# A helical minibinder against a nitrogen fixation protein: side-chain changes at a mixed greasy and charged site

This site asks a binder to do two things at once. Its middle is greasy and rewards close-fitting hydrophobic side chains, while its rim carries charges of both signs, which must be paired or left in water. A small protein has few residues with which to do both.

The target is a nitrogen fixation protein from Rhodobacterales, possibly one domain of it. The binder is a 63-residue minibinder.

Target sequence: MGSPEKGVPEVTSTGADRTCPSARCEPGATLLGVKGEDGRINHLRTAMPIDAHFVDTARQAGPPEQRMRFASRCATEGCSQWTGSRCGVIDRVLTHLGTMDLPVQNGLPACPIRATCRWFDQTGAAACHACTYVTTDNASAHI

Starting binder sequence: NKIKIYFEIFQEIIEILLGGSGKLSKFKVSLDKNKLYFIFESYENEDGYRLLLFFEDYFKSKQ

Modelled complex:
């Protein structure tokens, strides 16, 4: 019977740089995926950095977040959706989807940011199953 | 080898936007000697097609 040796580094809900998988289309973000014909976001295997040219031209056709998913650093307290200790967006999404008769899913969708994803850190695999149904609608003037 | 990465990403985007509709043969990208070549028929009024044209223009601007 062994006791714990040295402590494993603890990850706090506010300590690590985490990635928001539902960011606005802004320079410095990364393109995470695009909406397929099924209306669900399909992730790229490799997230693509976007620049001002991408953003300026994408916005000319309306809100890019309607058709594309972007990732950027989770701003925690700097985000209007942060509840003081966690991201409120994924909690609300899971509540809404929990009332729906969704197809059984076989494994997790491919995701280039899962290792640092705020949503995955907060709620595990449930977040990943829900993520593809989300259209980013938090492009308000906050942060 | 940034152009090769763009080629792979654009192929994924084509599959996402057209793969479920049977339209894959109408829009292709190929890589030859570190240049991207785009081969497609025009569908100006479809949402998926408009997004493909956006990415085509974007990737052309990066090479």
């Amino acid at each position: 019977m062994g006791s714990p040796e040295k402590g494993v580094p603890e990850v706090t809900s506010t300590g690590a740089d985490r990635t928001c998988p539902s960011a606005r289309c802004e320079p410095g973000a990364t393109l995470l995926g695009v909406k397929g014909e099924d209306g669900r976001i399909n992730h790229l295997r490799t997230a693509m950095p976007i620049d001002a040219h991408f953003v300026d031209t994408a916005r000319q056709a309306g809100p890019p977040e309607q058709r594309m998913r972007f990732a950027s650093r989770c701003a925690t307290e700097g985000c209007s959706q942060w509840t003081g200790s966690r991201c409120g967006v994924i909690d609300r999404v899971l509540t809404h989807l929990g009332t729906m008769d969704l197809p059984v899913q076989n494994g997790l969708p491919a995701c280039p940011i899962r290792a640092t994803c705020r949503w995955f850190d907060q709620t595990g695999a449930a977040a990943c199953h829900a993520c593809t149904y989300v259209t980013t609608d938090n492009a308000s003037a906050h942060i | 080898n940034k152009i090769k990465i763009y080629f792979e990403i654009f192929q994924e985007i084509i599959e996402i936007l057209l793969g479920g509709s049977g339209k894959l043969s109408k829009f292709k990208v190929s890589l030859d000697k570190n240049k991207l070549y785009f081969i497609f028929e025009s569908y100006e009024n479809e949402d998926g097609y408009r997004l493909l044209l956006f990415f085509e223009d974007y990737f052309k601007s990066k090479q």

On the target, Leu31, Val34, Leu44, Met48, Phe54, Ala58 and Met68 supply the greasy surface, and Glu37, Arg45, Asp51 and Arg67 supply the charge. The binder meets them with two helices. From helix 1, Ile9, Ile16 and Leu17 cover Leu44, Met48, Val34 and Asn42, while Glu12 pairs with Arg45. From helix 2, Phe54, Phe55, Tyr58 and Phe59 cover the target's Phe54 and its neighbors, and Lys62 pairs with Asp51.

Structures and outcomes alike come from computation, not from experiment, and whether any of these designs really binds is unknown. Each candidate is compared with the incumbent, the best design so far.

## 1. Glutamate 12 to glutamine, lysine 23 to histidine

In the incumbent, Glu12 on helix 1 lies against target Leu44 and Arg45, with a salt bridge to Arg45 and a hydrogen bond to its backbone. Lys23, in a loop, has no steady contact with the target.

The two changes are predicted to be neutral, and the incumbent stays. Gln12 keeps the hydrogen bond to the backbone of Arg45 but gives up the salt bridge and Leu44; His23 touches nothing. The retained hydrogen bond may matter more here than the charge.

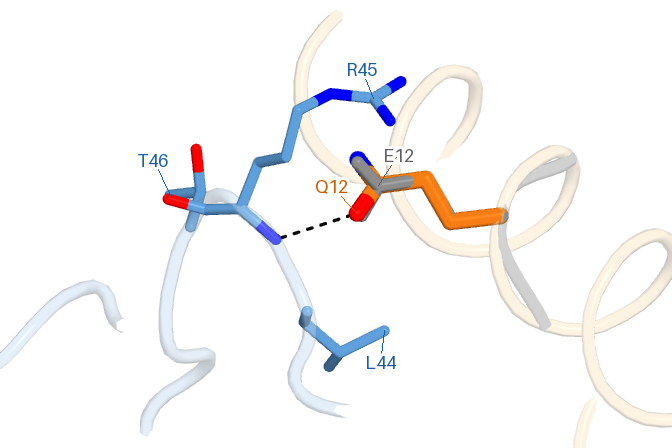
Glutamate 12 to glutamine, old side chain gray and new one orange, beside target residues Leu44, Arg45 and Thr46 in blue. Only one of the repeated predictions is pictured each time, with dashes for its possible hydrogen bonds; the discussion ignores those that don't recur across predictions.

## 2. Glycine 20 to asparagine, phenylalanine 54 to tryptophan

Gly20, near the end of helix 1, only grazes target Glu37. The binder's Phe54, on helix 2, sits against target Phe54, Thr57 and Ala58.

The calculation sees no real difference, so neither change is carried forward. Trp54 holds all three contacts and adds a hydrogen bond to the backbone of Thr57, while Leu51 loses Met68 and Tyr58 loses Met48. Asn20 still only grazes Glu37. One large aromatic probably stands in for another, with the gain and the losses roughly offsetting.

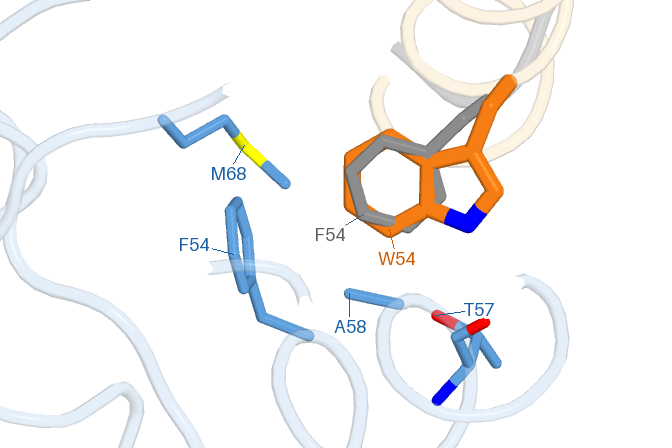
Phenylalanine 54 to tryptophan on the binder, near target residues Phe54, Thr57, Ala58 and Met68.

## 3. Leucine 17 to phenylalanine, serine 21 to proline

Leu17 rests on target Val34. Ser21, at the end of helix 1, makes a hydrogen bond to Glu37 through its own backbone.

Predicted binding is essentially unchanged, and the incumbent stands. Phe17 moves off Val34 to Gly36 and Glu37, and Pro21 has no steady contact. Nearby, Ile9 exchanges Leu44 for Thr46, and Glu12 gains a hydrogen bond to Thr46 but loses its salt bridge with Arg45, which Glu15 takes over. That replacement charge pair may help explain the even result.

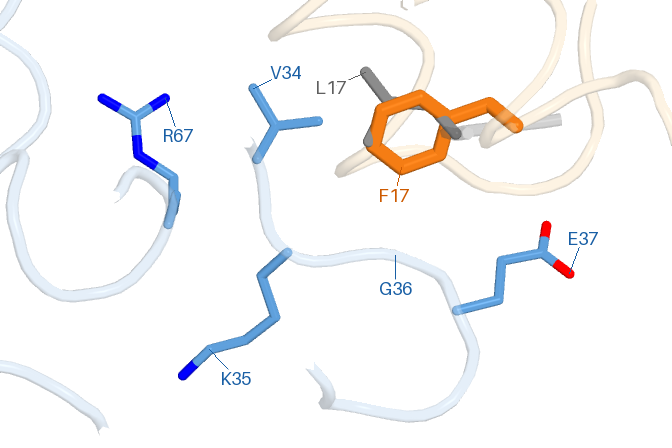
Leucine 17 to phenylalanine, near target residues Val34, Lys35, Gly36, Glu37 and Arg67.

## 4. Glutamate 12 to lysine, leucine 17 to glutamine

The same two helix 1 positions as before are involved: Glu12, paired with target Arg45, and Leu17, resting on Val34.

This candidate falls far behind in the prediction, and the incumbent stays. The model offers no trustworthy placement, so there are no new contacts to read. Lys12 would bring a positive charge toward the positive Arg45, and that repulsion is a likely contributor, though the part played by Gln17 cannot be separated.

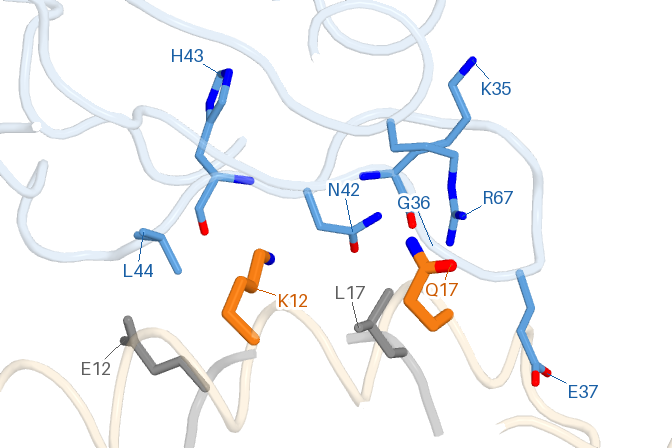
Leucine 17 to glutamine and glutamate 12 to lysine, laid onto the earlier design's pose, near target residues Gly36, Glu37, Asn42 and Leu44.

## 5. Aspartate 47 to glycine, lysine 62 to alanine

Asp47, at the start of helix 2, makes only slight contact with target Arg67. Lys62, near the other end of that helix, forms a salt bridge with Asp51.

Predicted binding is weaker, and both changes are dropped. Gly47 gains a hydrogen bond to Arg67 through its backbone, but Ala62 reaches nothing. The lost charge pair with Asp51 is the likelier cause, since the contacts at position 47 improve if anything.

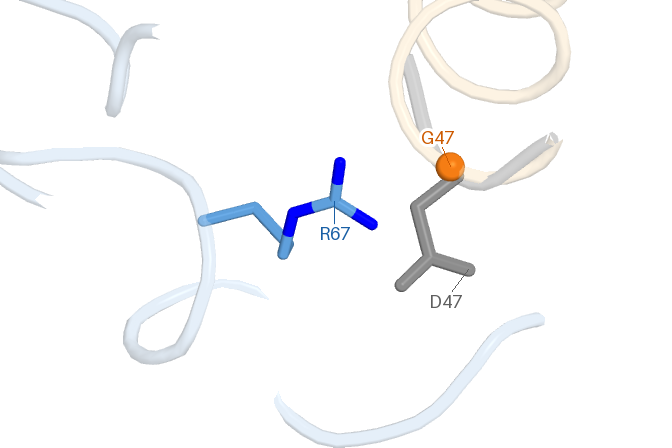
Aspartate 47 to glycine, near target residue Arg67.

## 6. Glutamate 12 to tryptophan, phenylalanine 54 to leucine, tyrosine 58 to leucine, phenylalanine 59 to isoleucine

Glu12 pairs with target Arg45. On helix 2, the binder's Phe54 covers target Phe54, Thr57 and Ala58; Tyr58 touches Met48, His53 and Phe54 and hydrogen-bonds to Asp51; and Phe59 lies on Met48.

The calculation strongly disfavors this candidate, and the incumbent remains. Its modelled position is too uncertain to interpret. Three aromatic rings and one charge vanish together, which probably strips away much of the contact, but no single change can be blamed.

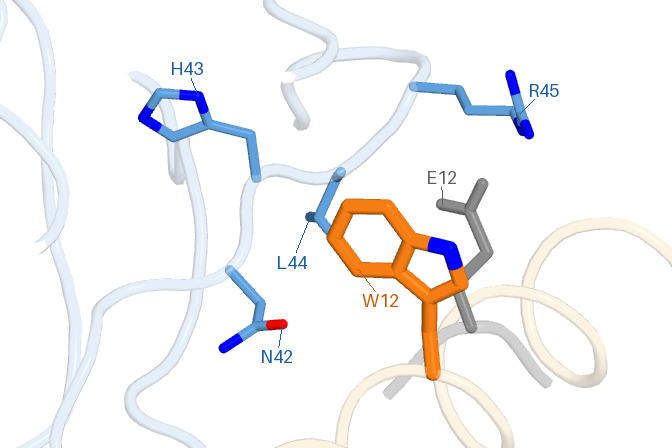
Glutamate 12 to tryptophan, laid onto the earlier design's pose, near target residues Asn42, His43, Leu44 and Arg45.

## 7. Isoleucine 13 to leucine, glycine 48 to histidine

Ile13, on helix 1, just grazes target Leu44. Gly48, early in helix 2, does the same to Arg67.

The pair comes out ahead in the prediction, so both changes are carried forward into a new incumbent. Leu13 now sits firmly on Val34 and Leu44, His48 lies against Glu37, and Tyr58 adds contact with Asp51. Two weakly used positions become working ones, which likely accounts for the gain, although the share of each is unknown.

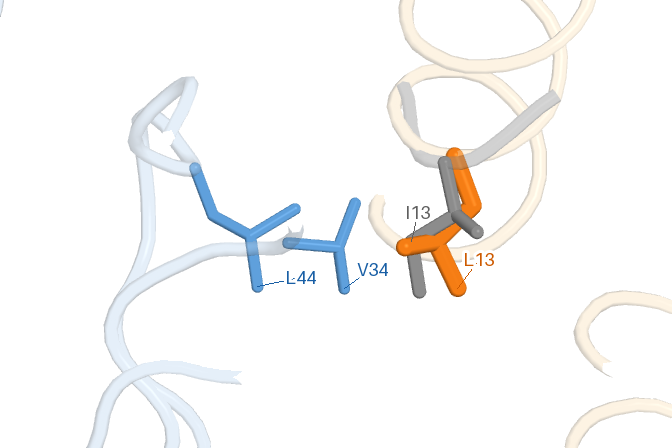
Isoleucine 13 to leucine, near target residues Val34 and Leu44.

## 8. Isoleucine 9 to valine, leucine 17 to glutamate, aspartate 47 to asparagine, lysine 62 to tyrosine

Ile9 covers target Leu44 and Met48, Leu17 covers Val34, Asp47 grazes Arg67, and Lys62 holds its salt bridge with Asp51.

Predicted binding is much weaker, and the incumbent keeps its place. No reliable arrangement emerges from the model. A charged Glu17 is a poor match for greasy Val34 and may contribute, but four changes arrive together.

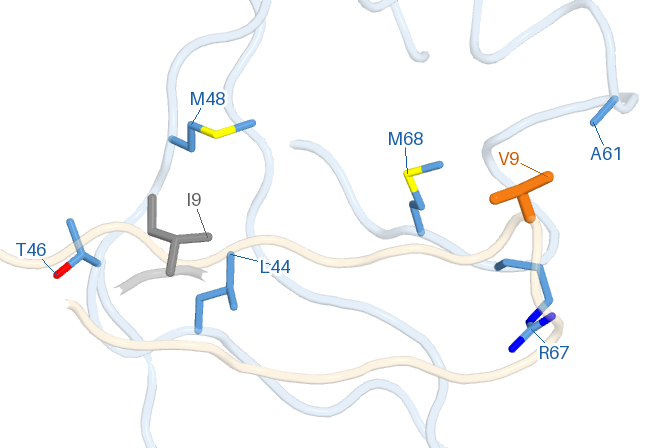
Isoleucine 9 to valine, laid onto the earlier design's pose, near target residues Leu44, Thr46, Met48 and Met68.

## 9. Isoleucine 16 to histidine, histidine 48 to asparagine

Ile16 sits in the middle of the helix 1 face, against target Val34 and Asn42. His48, now part of the incumbent, lies on Glu37.

The combination is predicted to be strongly deleterious and goes no further. The binder's location on the target is left unresolved. Putting a polar ring where Ile16 meets Val34 is a plausible cause, with the loss of His48 as a possible second.

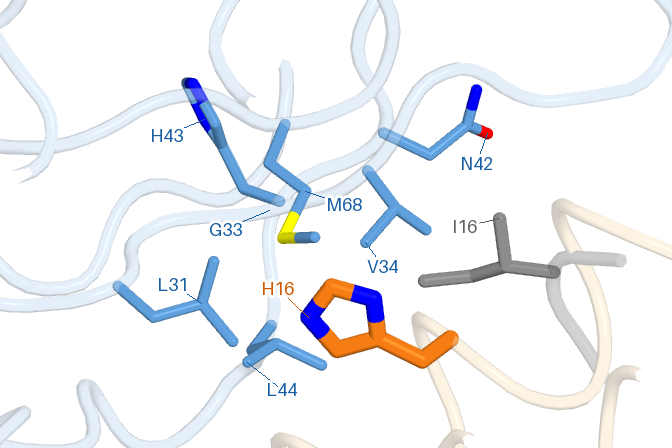
Isoleucine 16 to histidine, laid onto the earlier design's pose, near target residues Leu31, Val34, Asn42 and Leu44.

## 10. Isoleucine 9 to phenylalanine, lysine 62 to leucine

Ile9 touches target Leu44 and Met48, and Lys62 pairs with Asp51.

This candidate ends up far behind in the prediction, leaving the incumbent unchanged. Phe9 retains both contacts and adds Leu31, yet Leu13 loses Leu44, Tyr58 loses its packing against Asp51, and Leu62 touches nothing. The missing charge pair probably hurts, but the contacts alone do not explain so large a drop.

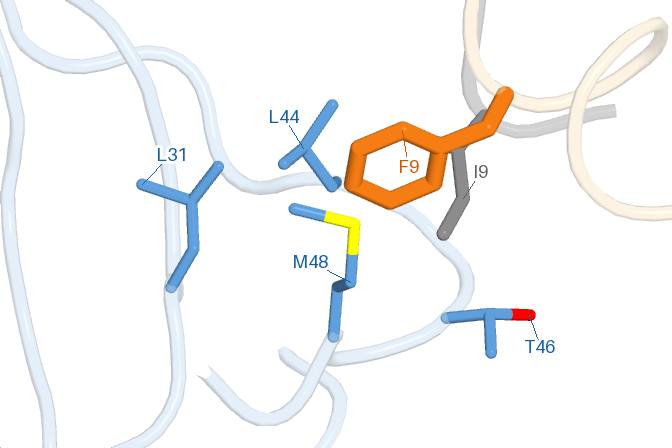
Isoleucine 9 to phenylalanine, near target residues Leu31, Leu44, Thr46 and Met48.

## 11. Tyrosine 6 to proline, isoleucine 9 to leucine

Tyr6, early in helix 1, lies on target Met48. Ile9, one turn later, covers Met48 and Leu44.

The calculation disfavors the pair heavily, and neither change is kept. The modelled complex is too doubtful for its contacts to be read. Proline fits poorly within a helix and also removes the aromatic ring over Met48, so it is a reasonable suspect, though Leu9 is not cleared.

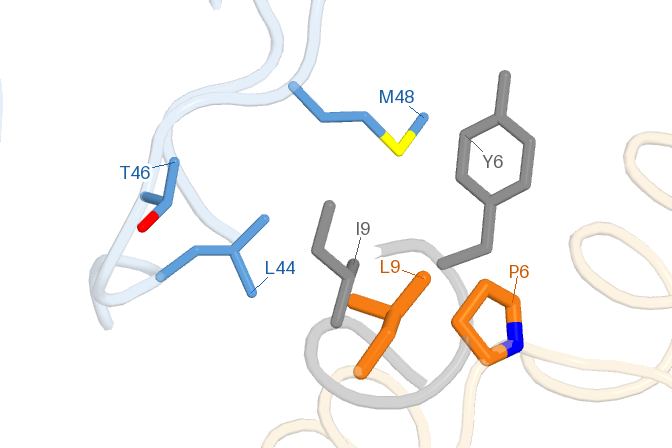
Isoleucine 9 to leucine and tyrosine 6 to proline, near target residues Leu44, Thr46 and Met48.

## 12. Glycine 20 to tyrosine, aspartate 47 to threonine, histidine 48 to glutamine, phenylalanine 59 to arginine

Gly20 grazes target Glu37, Asp47 grazes Arg67, His48 rests on Glu37, and Phe59 covers Met48.

Predicted binding drops sharply, so the incumbent holds. Nothing dependable can be said about where the new side chains go. Arg59 would set a charge against greasy Met48, one likely source of trouble among four.

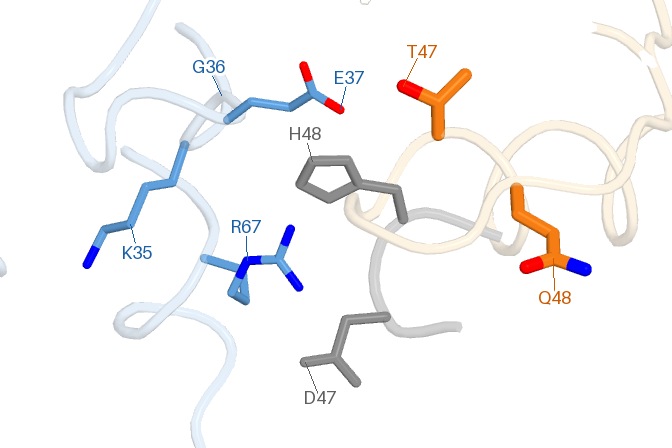
Histidine 48 to glutamine and aspartate 47 to threonine, laid onto the earlier design's pose, near target residues Lys35, Gly36, Glu37 and Arg67.

## 13. Leucine 13 to isoleucine, serine 21 to lysine, serine 30 to arginine, histidine 48 to phenylalanine

Leu13 covers target Val34 and Leu44, Ser21 hydrogen-bonds to Glu37 through its backbone, and His48 lies on Glu37. Ser30, on a strand, has no steady contact.

The candidate comes out behind in the prediction, and the incumbent stays. Phe48 keeps Glu37 and adds Gly36 and Arg67. Against that, Ile13 only skims Leu44, Lys21 and Arg30 find no steady partner, Leu51 loses Val34, and Tyr58 loses its packing on Asp51. The wider reach of Phe48 apparently does not repay the greasy contact lost elsewhere.

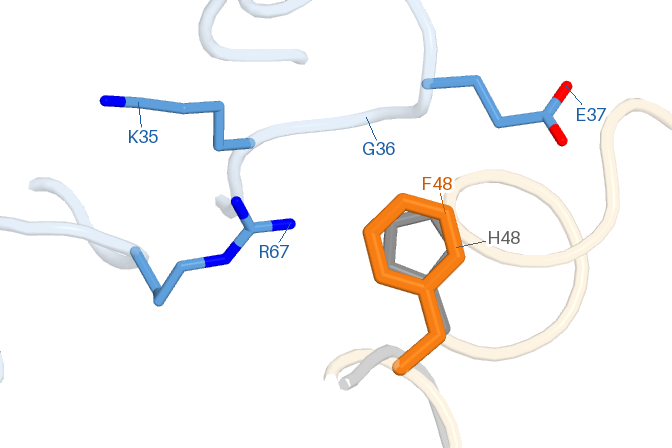
Histidine 48 to phenylalanine, near target residues Lys35, Gly36, Glu37 and Arg67.

## 14. Isoleucine 16 to glutamine, leucine 51 to valine, phenylalanine 55 to tryptophan, serine 61 to glycine

Ile16 touches target Val34 and Asn42, and Leu51 touches Val34. Phe55 reaches Leu31, Val34, Phe54 and Met68, while Ser61 brushes His53.

Much weaker binding is predicted, and all four changes are discarded. The model does not settle on a believable pose. Polar Gln16 suits Val34 poorly and probably contributes, but its three companions obscure its share.

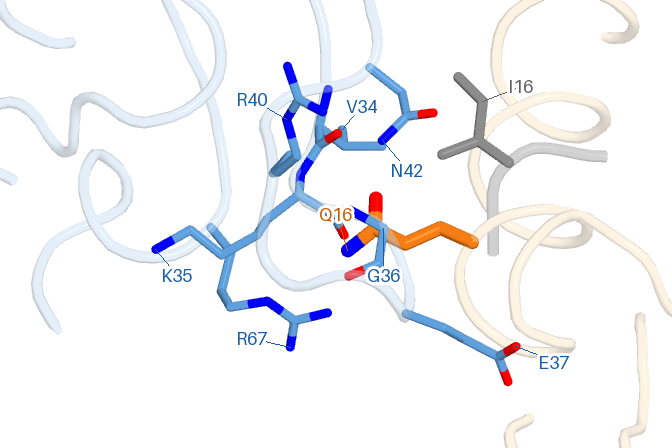
Isoleucine 16 to glutamine, laid onto the earlier design's pose, near target residues Val34, Gly36, Asn42 and Arg67.

## 15. Serine 61 to threonine, lysine 62 to tyrosine

Ser61 brushes target His53, and its neighbor Lys62 forms the salt bridge with Asp51.

The calculation disfavors this candidate, and the incumbent remains. Tyr62 still reaches Asp51, now by a hydrogen bond, and Thr61 brushes His53 as before. Farther away, Glu12 loses its salt bridge with Arg45. A neutral hydrogen bond is probably a weaker answer to Asp51 than a positive charge.

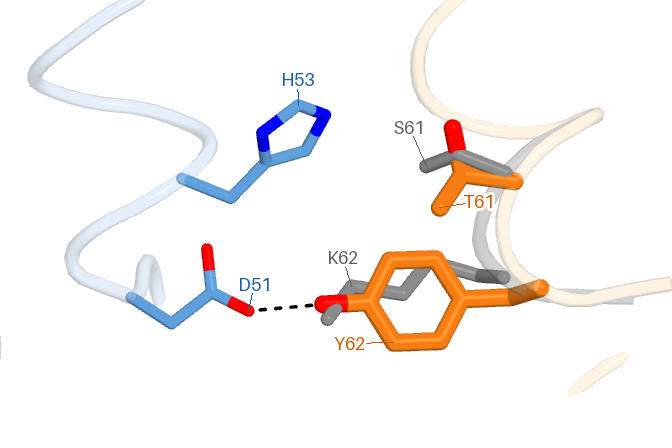
Lysine 62 to tyrosine and serine 61 to threonine, near target residues Asp51 and His53.

## 16. Leucine 17 to aspartate, phenylalanine 54 to leucine

Leu17 rests on target Val34. The binder's Phe54 covers target Phe54, Thr57, Ala58 and, in this incumbent, Met68.

The pair is predicted to be severely deleterious, and the incumbent is retained. No firm contacts can be assigned. Asp17 would place a charge beside Val34, and Leu54 would offer no aromatic ring to the target's Phe54; either or both could be responsible.

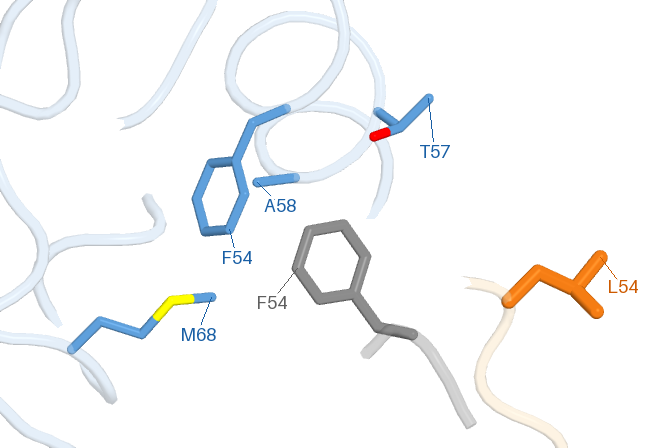
Phenylalanine 54 to leucine on the binder, laid onto the earlier design's pose, near target residues Phe54, Thr57, Ala58 and Met68.

## 17. Glutamate 15 to histidine, phenylalanine 54 to leucine, phenylalanine 55 to glutamine, lysine 62 to arginine

Glu15 grazes target Arg45. Phe54 and Phe55 together cover Leu31, Val34, Phe54, Thr57, Ala58 and Met68, and Lys62 pairs with Asp51.

This candidate trails the incumbent by a wide margin in the prediction and is set aside. The model cannot place it with assurance. Losing two neighboring aromatics, one of them to a polar side chain, is the likeliest reason; Arg62 keeps the positive charge, so its own effect stays open.

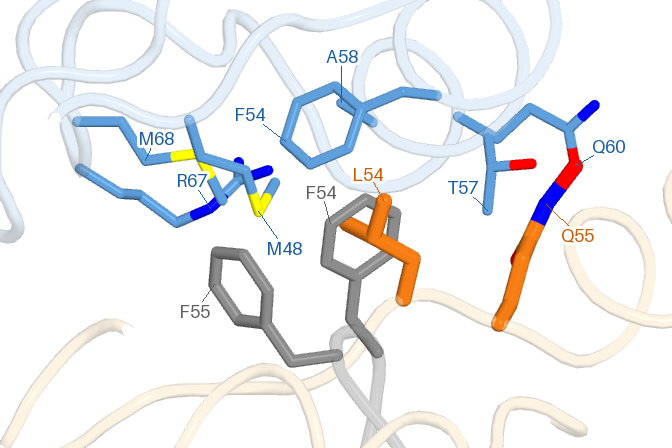
Phenylalanine 54 to leucine and phenylalanine 55 to glutamine on the binder, near target residues Met48, Phe54, Thr57, Ala58 and Met68.

## 18. Isoleucine 16 to histidine, serine 21 to methionine

Ile16 covers target Val34 and Asn42, and Ser21 makes its backbone hydrogen bond to Glu37.

Predicted binding is far weaker, so the incumbent is untouched. Where the binder would sit is unclear. Histidine is again a polar ring in a greasy position, which may be the main fault, though Met21 could also play a part.

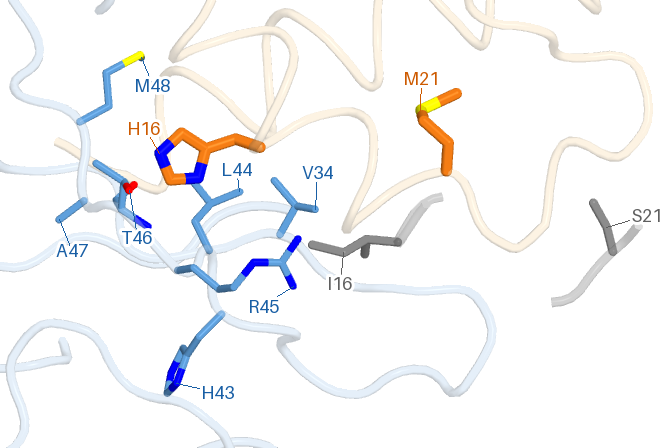
Isoleucine 16 to histidine and serine 21 to methionine, laid onto the earlier design's pose, near target residues Val34, Leu44, Arg45 and Met48.

## 19. Isoleucine 3 to methionine, isoleucine 5 to methionine, leucine 24 to serine, aspartate 47 to glutamate

Ile3 and Ile5, at the start of helix 1, and Leu24, in a loop, have no steady contact with the target. Asp47 only grazes Arg67.

The calculation favors this candidate, and all four changes are carried forward into a new incumbent. Met5 now lies on Thr46, while Met3, Ser24 and Glu47 have no steady contact. Gly20 gains a backbone hydrogen bond to Glu37, and Ser21 adds a second hydrogen bond to it. Glu12 loses its salt bridge with Arg45, and Phe55 loses Met68. The stronger hold on Glu37 may outweigh these losses, but no one change can be credited.

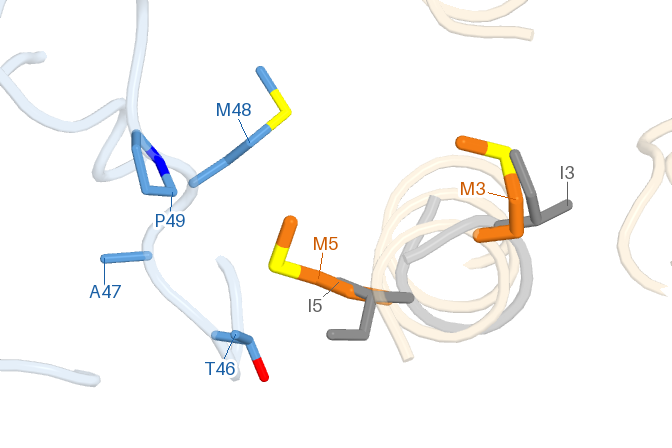
Isoleucine 5 to methionine and isoleucine 3 to methionine, near target residues Thr46, Ala47, Met48 and Pro49.

## The best design and what this target wants

The best design overall is the candidate from trial 19. It carries Met3, Met5, Leu13, Ser24, Glu47 and His48, and its predicted binding is stronger than that of the starting design.

Final binder sequence: NKMKMYFEIFQELIEILLGGSGKSSKFKVSLDKNKLYFIFESYENEEHYRLLLFFEDYFKSKQ

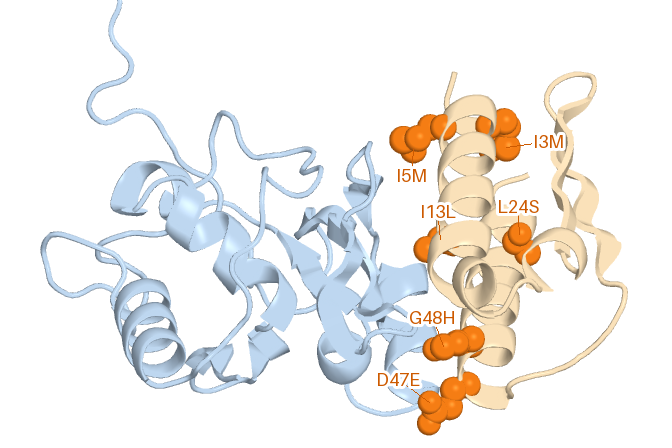
The whole final complex, target pale blue and binder pale orange, with the side chains that differ from the start shown as orange spheres.

The predictions favor a greasy stripe along helix 1. Ile9, Leu13, Ile16 and Leu17 cover Val34, Leu44 and Met48. Every polar or charged replacement at 16 or 17 appears in a candidate that fares far worse, always with company, whereas phenylalanine at 17 appears in a neutral one. Position 9 seems particular even about greasy shape: valine, leucine and phenylalanine all sit in strongly disfavored candidates, though never alone. At 13, leucine makes more contact than isoleucine.

Helix 2 appears to need its aromatics. At 54, tryptophan is tolerated, while leucine features only in large losses. Changes at 55, 58 and 59 also occur only in such losses, so keeping Phe55, Tyr58 and Phe59 is the cautious choice.

At the charged rim, Lys62 suits Asp51. Alanine, leucine and tyrosine there all accompany weaker predictions, and arginine has no fair test. Position 12 should be able to hydrogen-bond to the backbone of Arg45; glutamate and glutamine both serve, and the salt bridge seems dispensable. Lysine there, facing Arg45, is best avoided. Around Glu37, His48 and the end of helix 1 offer useful contacts, although the neutral result with Pro21 suggests that the backbone hydrogen bond from Ser21 is not essential on its own.

Overall, the predictions favor greasy side chains over the center, intact aromatics on helix 2 and a positive charge for Asp51. Because nearly every lesson comes from combined changes, single changes would be the clearest next test.